Mutating a minibinder against RNA 2',3'-cyclic phosphodiesterase

The starting design is a 66-residue minibinder that rests its first and third helices against RNA 2',3'-cyclic phosphodiesterase from Alphaproteobacteria. All structures and binding changes here are computed predictions, unconfirmed by experiment.

Target: MCRTFIAIQFPDHVAEQLCSLPQDLLMAKWVPQDNLHLTLEFLGDLNSREIDDLMLALGRLLHEPITMRFSGLGVFGDDRPRTLYANPVDALPLIALQTRVQAAVKRAGLQCKRRKYKPHTTLAKIGRTPGYMTGEYLEREGAFRTDPFEIHEFSLLESQLGNMVPVYSPIAIFPMLRKAA

Starting design: DLAKIFREFFRKLFKNKHDPKKQLKDAAKFAKEVLEIKKKGEEKEDAEYYLRNIIYSAERVLAKLS

Computed backbone of the complex, before any changes:
Amino acid sequence: MCRTFIAIQFPDHVAEQLCSLPQDLLMAKWVPQDNLHLTLEFLGDLNSREIDDLMLALGRLLHEPITMRFSGLGVFGDDRPRTLYANPVDALPLIALQTRVQAAVKRAGLQCKRRKYKPHTTLAKIGRTPGYMTGEYLEREGAFRTDPFEIHEFSLLESQLGNMVPVYSPIAIFPMLRKAA
Amino acid sequence: DLAKIFREFFRKLFKNKHDPKKQLKDAAKFAKEVLEIKKKGEEKEDAEYYLRNIIYSAERVLAKLS
Repeated sequence: MCRTFIAIQFPDHVAEQLCSLPQDLLMAKWVPQDNLHLTLEFLGDLNSREIDDLMLALGRLLHEPITMRFSGLGVFGDDRPRTLYANPVDALPLIALQTRVQAAVKRAGLQCKRRKYKPHTTLAKIGRTPGYMTGEYLEREGAFRTDPFEIHEFSLLESQLGNMVPVYSPIAIFPMLRKAA
Repeated sequence: DLAKIFREFFRKLFKNKHDPKKQLKDAAKFAKEVLEIKKKGEEKEDAEYYLRNIIYSAERVLAKLS
């Protein structure tokens, strides 16, 4: 039984920039470079027929490549920071892609989470990190940014239990192509 | 049937990620299979999308060789 999700992954130079942020927060669980991603949709456990139907629906999806960049860091967890993330900006094309992916998921007969989509890339789980350290980190590193970069594909991934971190394995890769071909 | 071919293509592509010659040989094989389904007129539109994906994946492999 595998947990399935749809995500974009980054060019190597962008993933390296994200990993160049100091990993000096006590008790933080940092995301390894190979696990860095931006989730478009979570799907949960799917059987082979559901995966087949989804792959067909995603294969039909037409969306031109998008340009995005990272600017700034943030935290999730109103009362207690639990997740440190990098913030994508110029995100309207990314939100449009997410909307199209969600439509394809529905066409495959699957359910989506409909609530507010806030694109982000998790850098670390910080639930055990002292809150003052997280605040100091944001002041110190919060000006993080990248130059714009292009995204030419998205992937269907499965998450499996690993010893220390999840193992993400690709099921399929979908190129982002022009509408009319 | 077409979805099975597409799933098997990716399974082999990812299995052979360290053998680009094998990846390209498999891409050619799976492209021929999808093309035959397209020529029969069955699932024609979906076959075209899968064929484009196989070509894109092969180009990805070729880019790593250059």

The binder's helix 1 spans a target helix bearing Asp52 and Met55 and a target strand running from Pro170 to Pro175. Its helix 3 meets the same strand, with salt bridges to target Arg60 and Glu153 at either end. Below, residues belong to the binder unless marked as the target's.

Problem 1. Phe10 touches target Met55 and Ile171 through Ile173, and Phe14 covers target Pro170 through Ile173. Asp46 pairs with target Arg60, and binder Arg60 with target Glu153. What follows from Phe10→Leu, Phe14→Trp, Asp46→Ser and Arg60→Tyr?

Solution. The modelled interface deteriorates sharply, and no reliable pose emerges. Resizing both rings while removing two salt bridges probably disturbs too much. The starting design remains the current lead.

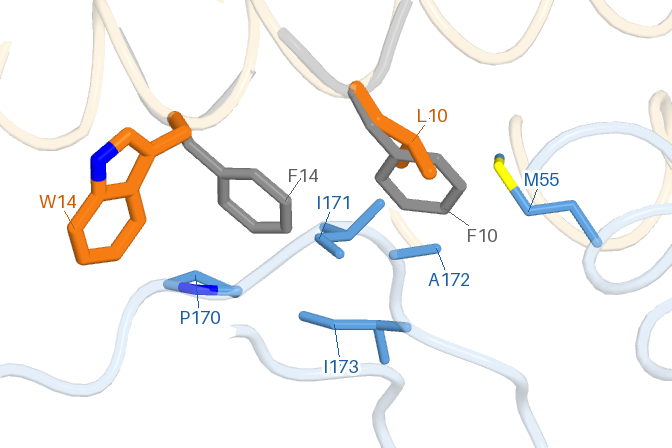
Phe14→Trp and Phe10→Leu overlaid on the earlier pose, with old side chains gray, new ones orange, and target Met55 and Pro170 through Ile173 blue. Dashes in these pictures mark polar contacts in a single prediction; the text follows the consensus of the predictions, so the two can differ.

Problem 2. Lys44, at the start of helix 3, has no lasting target contact. What does Lys44→Pro do?

Solution. It brings a predicted gain and joins the current lead. Pro44 also stays off the target. Proline suits a helix's first turn and may steady this one.

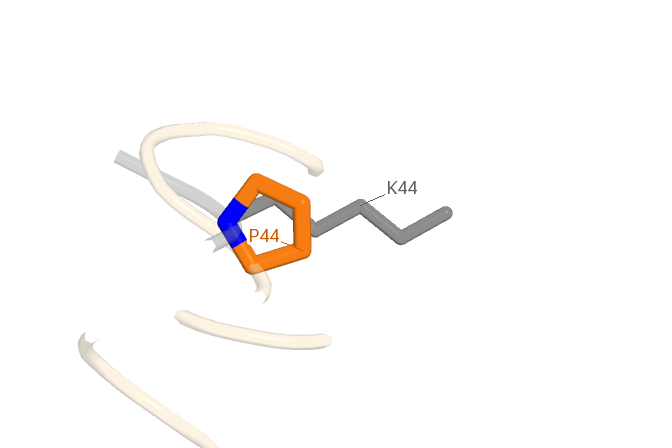
Lys44→Pro, with no target residue nearby.

Problem 3. The neighbouring loop residue Glu43 has no steady target partner. How does Glu43→Asp fare?

Solution. The modelled interface deteriorates, so Glu43 stays. Asp43 has no partner either, and the contacts do not explain the result.

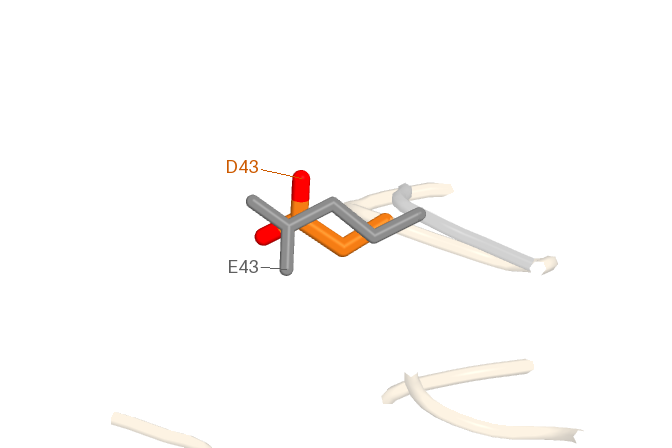
Glu43→Asp, with no target residue within reach.

Problem 4. Lys4 grazes target Asp52, Asp46 meets target Leu56 and Arg60, and binder Tyr56 and Arg60 engage target Glu153. What comes of Lys4→Leu, Asp46→Glu, Tyr56→Asn and Arg60→Lys?

Solution. A large predicted loss leaves the lead unchanged. The variant cannot be placed reliably, perhaps because these polar contacts depend on reach as well as charge.

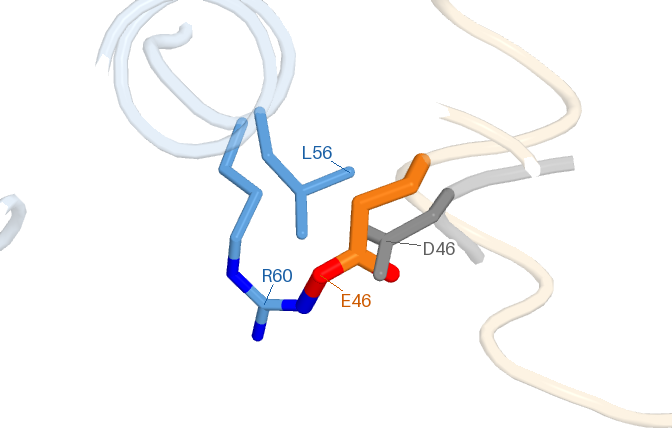
Asp46→Glu beside target Leu56 and Arg60.

Problem 5. Phe10 and Phe14 cover the target strand, Asp46 pairs with target Arg60, and Tyr50 brushes target Met55 and Leu56. What about Phe10→Tyr, Phe14→Leu, Asp46→Glu and Tyr50→Gln?

Solution. The modelled interface deteriorates greatly, and the set is dropped. Its placement is uncertain. Added polarity near nonpolar target residues may contribute, but no single mutation can be blamed.

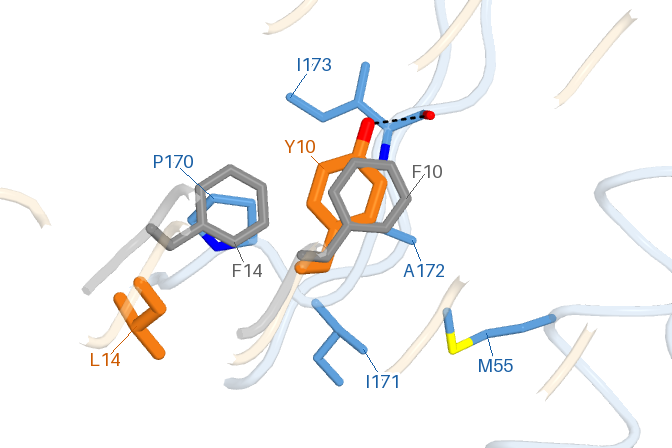
Phe10→Tyr and Phe14→Leu beside target Met55 and Pro170 through Ile173.

Problem 6. Phe6 and Phe10 touch target Met55, Asn53 hydrogen-bonds to the backbone of target Ile173, and Arg60 pairs with target Glu153. How do Phe6→Val, Phe10→Tyr, Asn53→Ile and Arg60→Ile fare?

Solution. The predicted loss is large, and the lead stands. No dependable pose results, possibly because isoleucine can supply neither polar link.

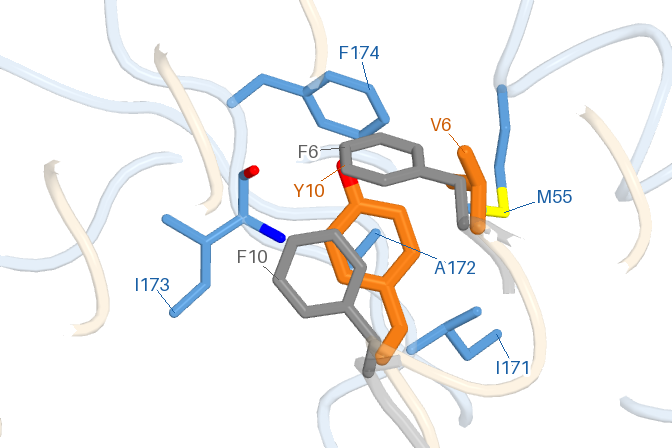
Phe10→Tyr and Phe6→Val overlaid on the earlier pose, near target Met55 and Ile171 through Phe174.

Problem 7. Tyr49 lies against target Gly59, Phe174 and Leu177 and hydrogen-bonds to the backbone of target Pro175. What does Tyr49→Gly do?

Solution. This round gives a predicted loss, so the lead keeps Tyr49. Glycine holds no steady contact, and apparently nothing here compensates for the missing ring.

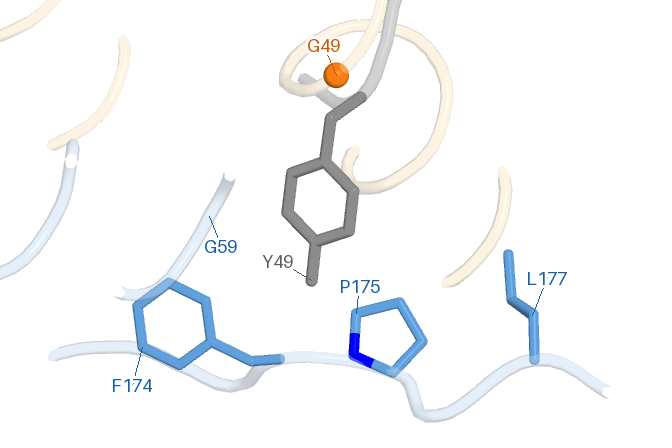
Tyr49→Gly beside target Gly59, Phe174, Pro175 and Leu177.

Problem 8. Lys4 skims target Asp52, while Tyr56 and Arg60 hold target Glu153 and touch target Pro175 and Ile173, respectively. What follows from Lys4→Tyr, Tyr56→His and Arg60→Lys?

Solution. The modelled interface deteriorates severely, and none is kept. The pose is unresolved, though the shorter side chains at 56 and 60 may struggle to reach target Glu153.

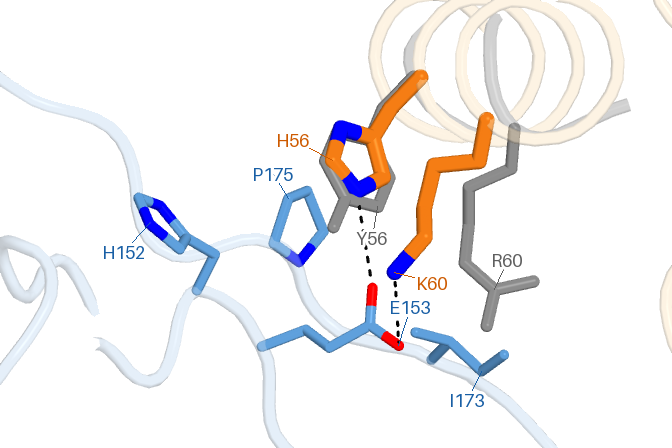
Tyr56→His and Arg60→Lys near target His152, Glu153, Ile173 and Pro175.

Problem 9. Phe10 nestles against target Met55, Ile171, Ala172 and Ile173. What does Phe10→Gln do?

Solution. It causes a large predicted loss and is set aside. Gln10 touches target Ala172 and hydrogen-bonds to the backbone of target Ile173, which seemingly cannot repay the lost packing here. Arg7 gains a bond to the backbone of target Ser48, but Tyr49 releases target Pro175 and Leu177.

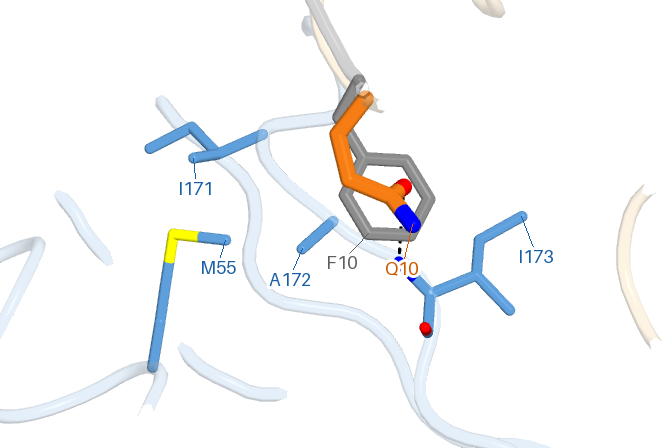
Phe10→Gln beside target Met55 and Ile171 through Ile173.

Problem 10. Asp46 pairs with target Arg60, Tyr49 touches target Gly59, Phe174 and Leu177, and Tyr56 bonds to target Glu153. What comes of Asp46→Phe, Tyr49→Glu and Tyr56→Gln?

Solution. With a steep predicted loss, the lead is unchanged. No trustworthy pose appears, plausibly because a salt bridge and two contacting rings disappear together.

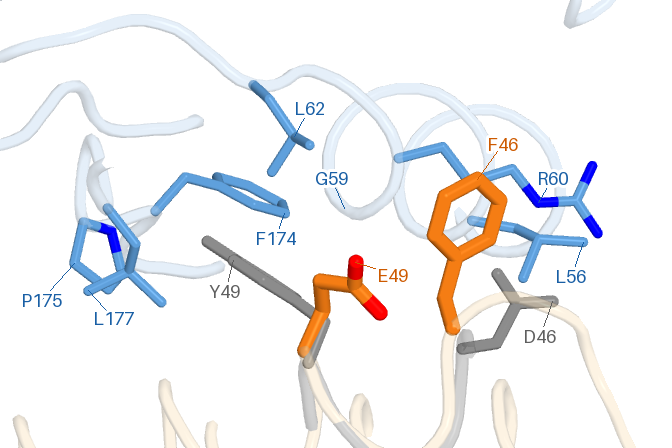
Tyr49→Glu and Asp46→Phe overlaid on the earlier pose, near target Leu56, Gly59, Arg60 and Phe174.

Problem 11. Pro44 lacks a target partner, Asn53 bonds to the backbone of target Ile173, and Arg60 pairs with target Glu153. What about Pro44→Lys, Asn53→Asp and Arg60→Lys?

Solution. The modelled interface deteriorates sharply, and the variant, with no clear pose, is discarded. It undoes the favourable proline, and aspartate's inability to donate a side-chain hydrogen bond may add to the cost.

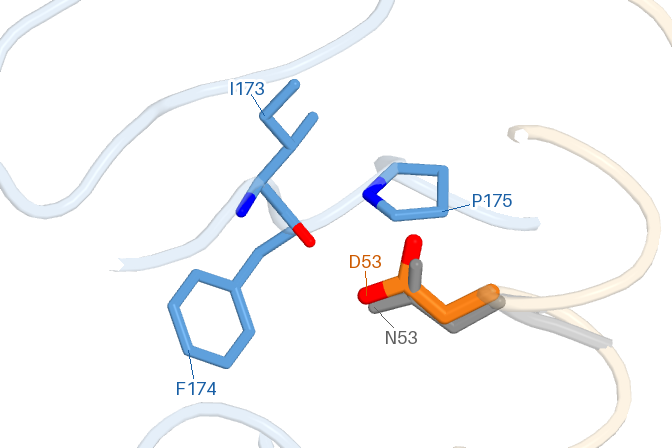
Asn53→Asp overlaid on the earlier pose, near target Ile173 through Pro175.

Problem 12. Phe10 contacts target Met55 and the target strand, Tyr50 brushes target Met55 and Leu56, and Ser57 has no steady contact. How do Phe10→Gln, Tyr50→Val and Ser57→His fare?

Solution. The modelled interface improves, and all three enter the current lead. Gln10 and His57 both hydrogen-bond to the backbone of target Ile173, while Val50 grazes target Leu56. Leu2 picks up target Leu56 and Phe6 target Phe174, though Tyr49 loses its backbone bond. Since Gln10 alone scores as a loss, its companions probably compensate, perhaps by letting polar side chains settle along the strand.

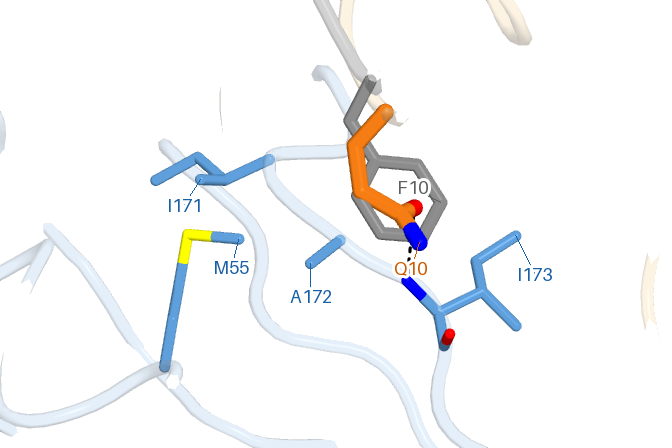
Phe10→Gln with target Met55, Ile171, Ala172 and Ile173.

Problem 13. Phe14 covers target Pro170 through Ile173. What does Phe14→Leu do?

Solution. The modelled interface holds about level, so the lead stays. Leu14 keeps those contacts except target Ala172, and Gln10 reaches target Met55. A smaller nonpolar side chain seems sufficient.

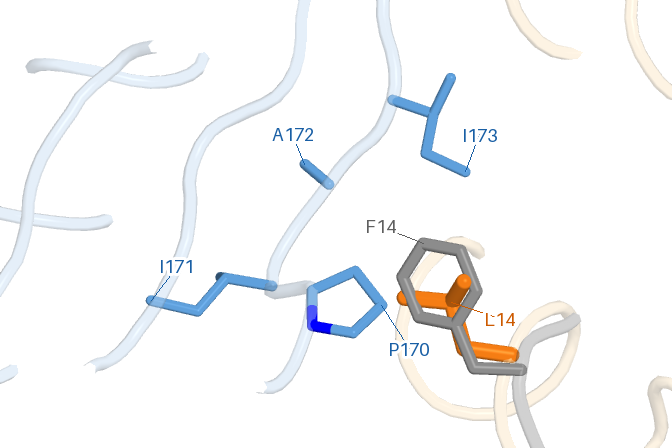
Phe14→Leu beside target Pro170 through Ile173.

Problem 14. Ala3 touches target Asp52 and Leu56, Phe6 meets target Met55 and Phe174, Val50 skims target Leu56, and Asn53 bonds to target Ile173. What follows from Ala3→Ser, Phe6→Tyr, Val50→Ile and Asn53→Tyr?

Solution. A large predicted loss rules out the set. No reliable placement remains; new hydroxyls and added bulk may disrupt a close fit.

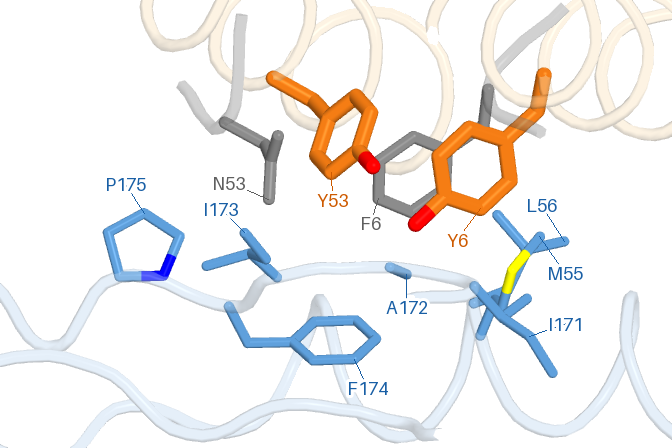
Phe6→Tyr and Asn53→Tyr near target Met55, Leu56 and Ile171 through Pro175.

Problem 15. Val61, on helix 3, makes no lasting target contact. How does Val61→Ala fare?

Solution. Predicted binding is essentially unchanged, and Val61 stays. Ala61 also lacks a partner, suggesting that this position contributes little.

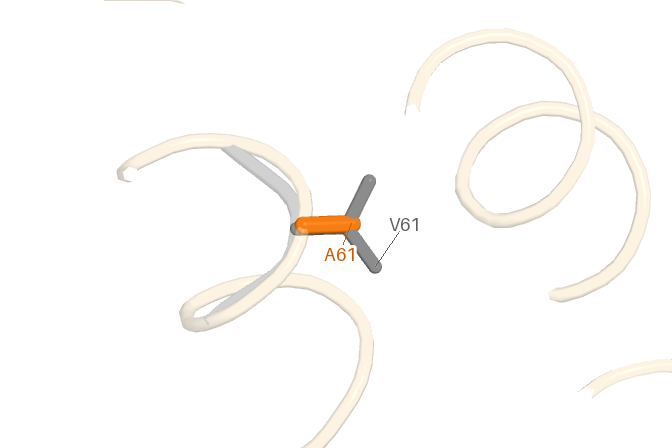
Val61→Ala, with no target residue nearby.

Problem 16. Phe14 covers the target strand, and Tyr49 now touches target Gly59 and Arg60. Ile37 in helix 2 and Glu42 in the loop have no steady contacts. What comes of Phe14→Leu, Ile37→Met, Glu42→Ala and Tyr49→Gly?

Solution. A predicted gain makes this the current lead. Leu14 rests on target Pro170, Ile171 and Ile173, Gly49 only grazes its former partners, and Met37 and Ala42 stay off the target. Gln10 reaches target Met55, while Arg52 gains target Leu62 and a hydrogen bond to the backbone of target Gly59. Removing the ring may now make room for Arg52, and may cost less than in round 7 because Tyr49 has already lost its backbone bond. No mutation can be credited alone.

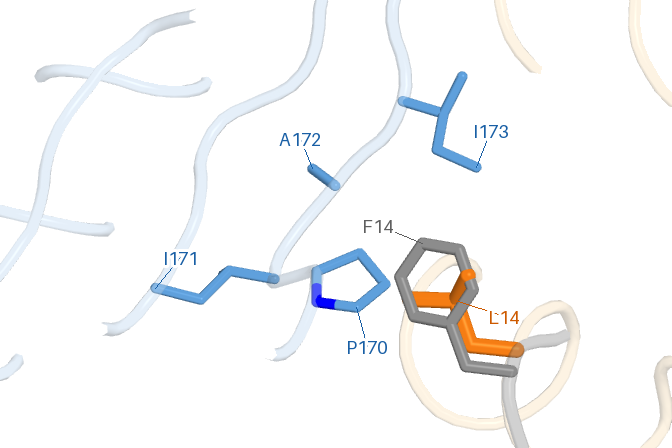
Phe14→Leu with target Pro170, Ile171, Ala172 and Ile173.

This lead is the best design overall, a large predicted gain over the start with a confidently modelled interface. It carries Phe10→Gln, Phe14→Leu, Ile37→Met, Glu42→Ala, Lys44→Pro, Tyr49→Gly, Tyr50→Val and Ser57→His.

Final design: DLAKIFREFQRKLLKNKHDPKKQLKDAAKFAKEVLEMKKKGAEPEDAEGVLRNIIYHAERVLAKLS

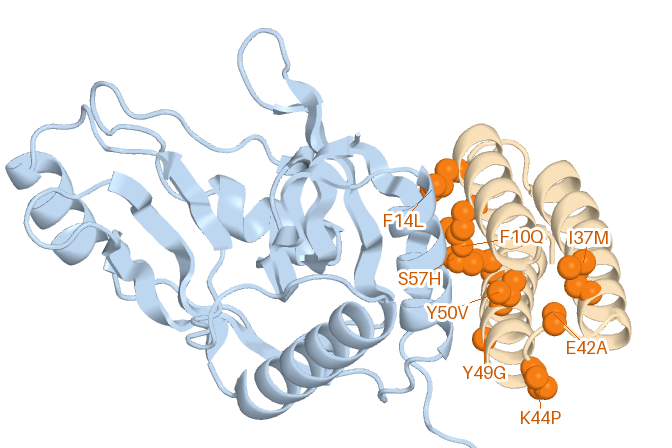
The final complex, with the target pale blue, the binder pale orange and side chains that differ from the start as orange spheres.

The predictions favor hydrogen-bonding side chains at 10, 53 and 57 that meet the backbone of target Ile173. Nonpolar packing surrounds them: Leu2 and Ala3 on target Leu56, Phe6 on target Met55 and Phe174, and leucine or phenylalanine at 14 on the target strand. Complementary charges complete the interface, with Arg7 facing target Asp52, Glu45 and Asp46 facing target Arg60, and binder Arg60, supported by Tyr56, facing target Glu153. Away from the target, proline is favored at 44.

They disfavor aspartate at 43 and combinations that replace Asp46, Asn53, Tyr56 or binder Arg60, although none of those four is tested alone. Gln10 and Gly49 depend on their surroundings: each is a predicted loss singly and is favored only alongside other mutations.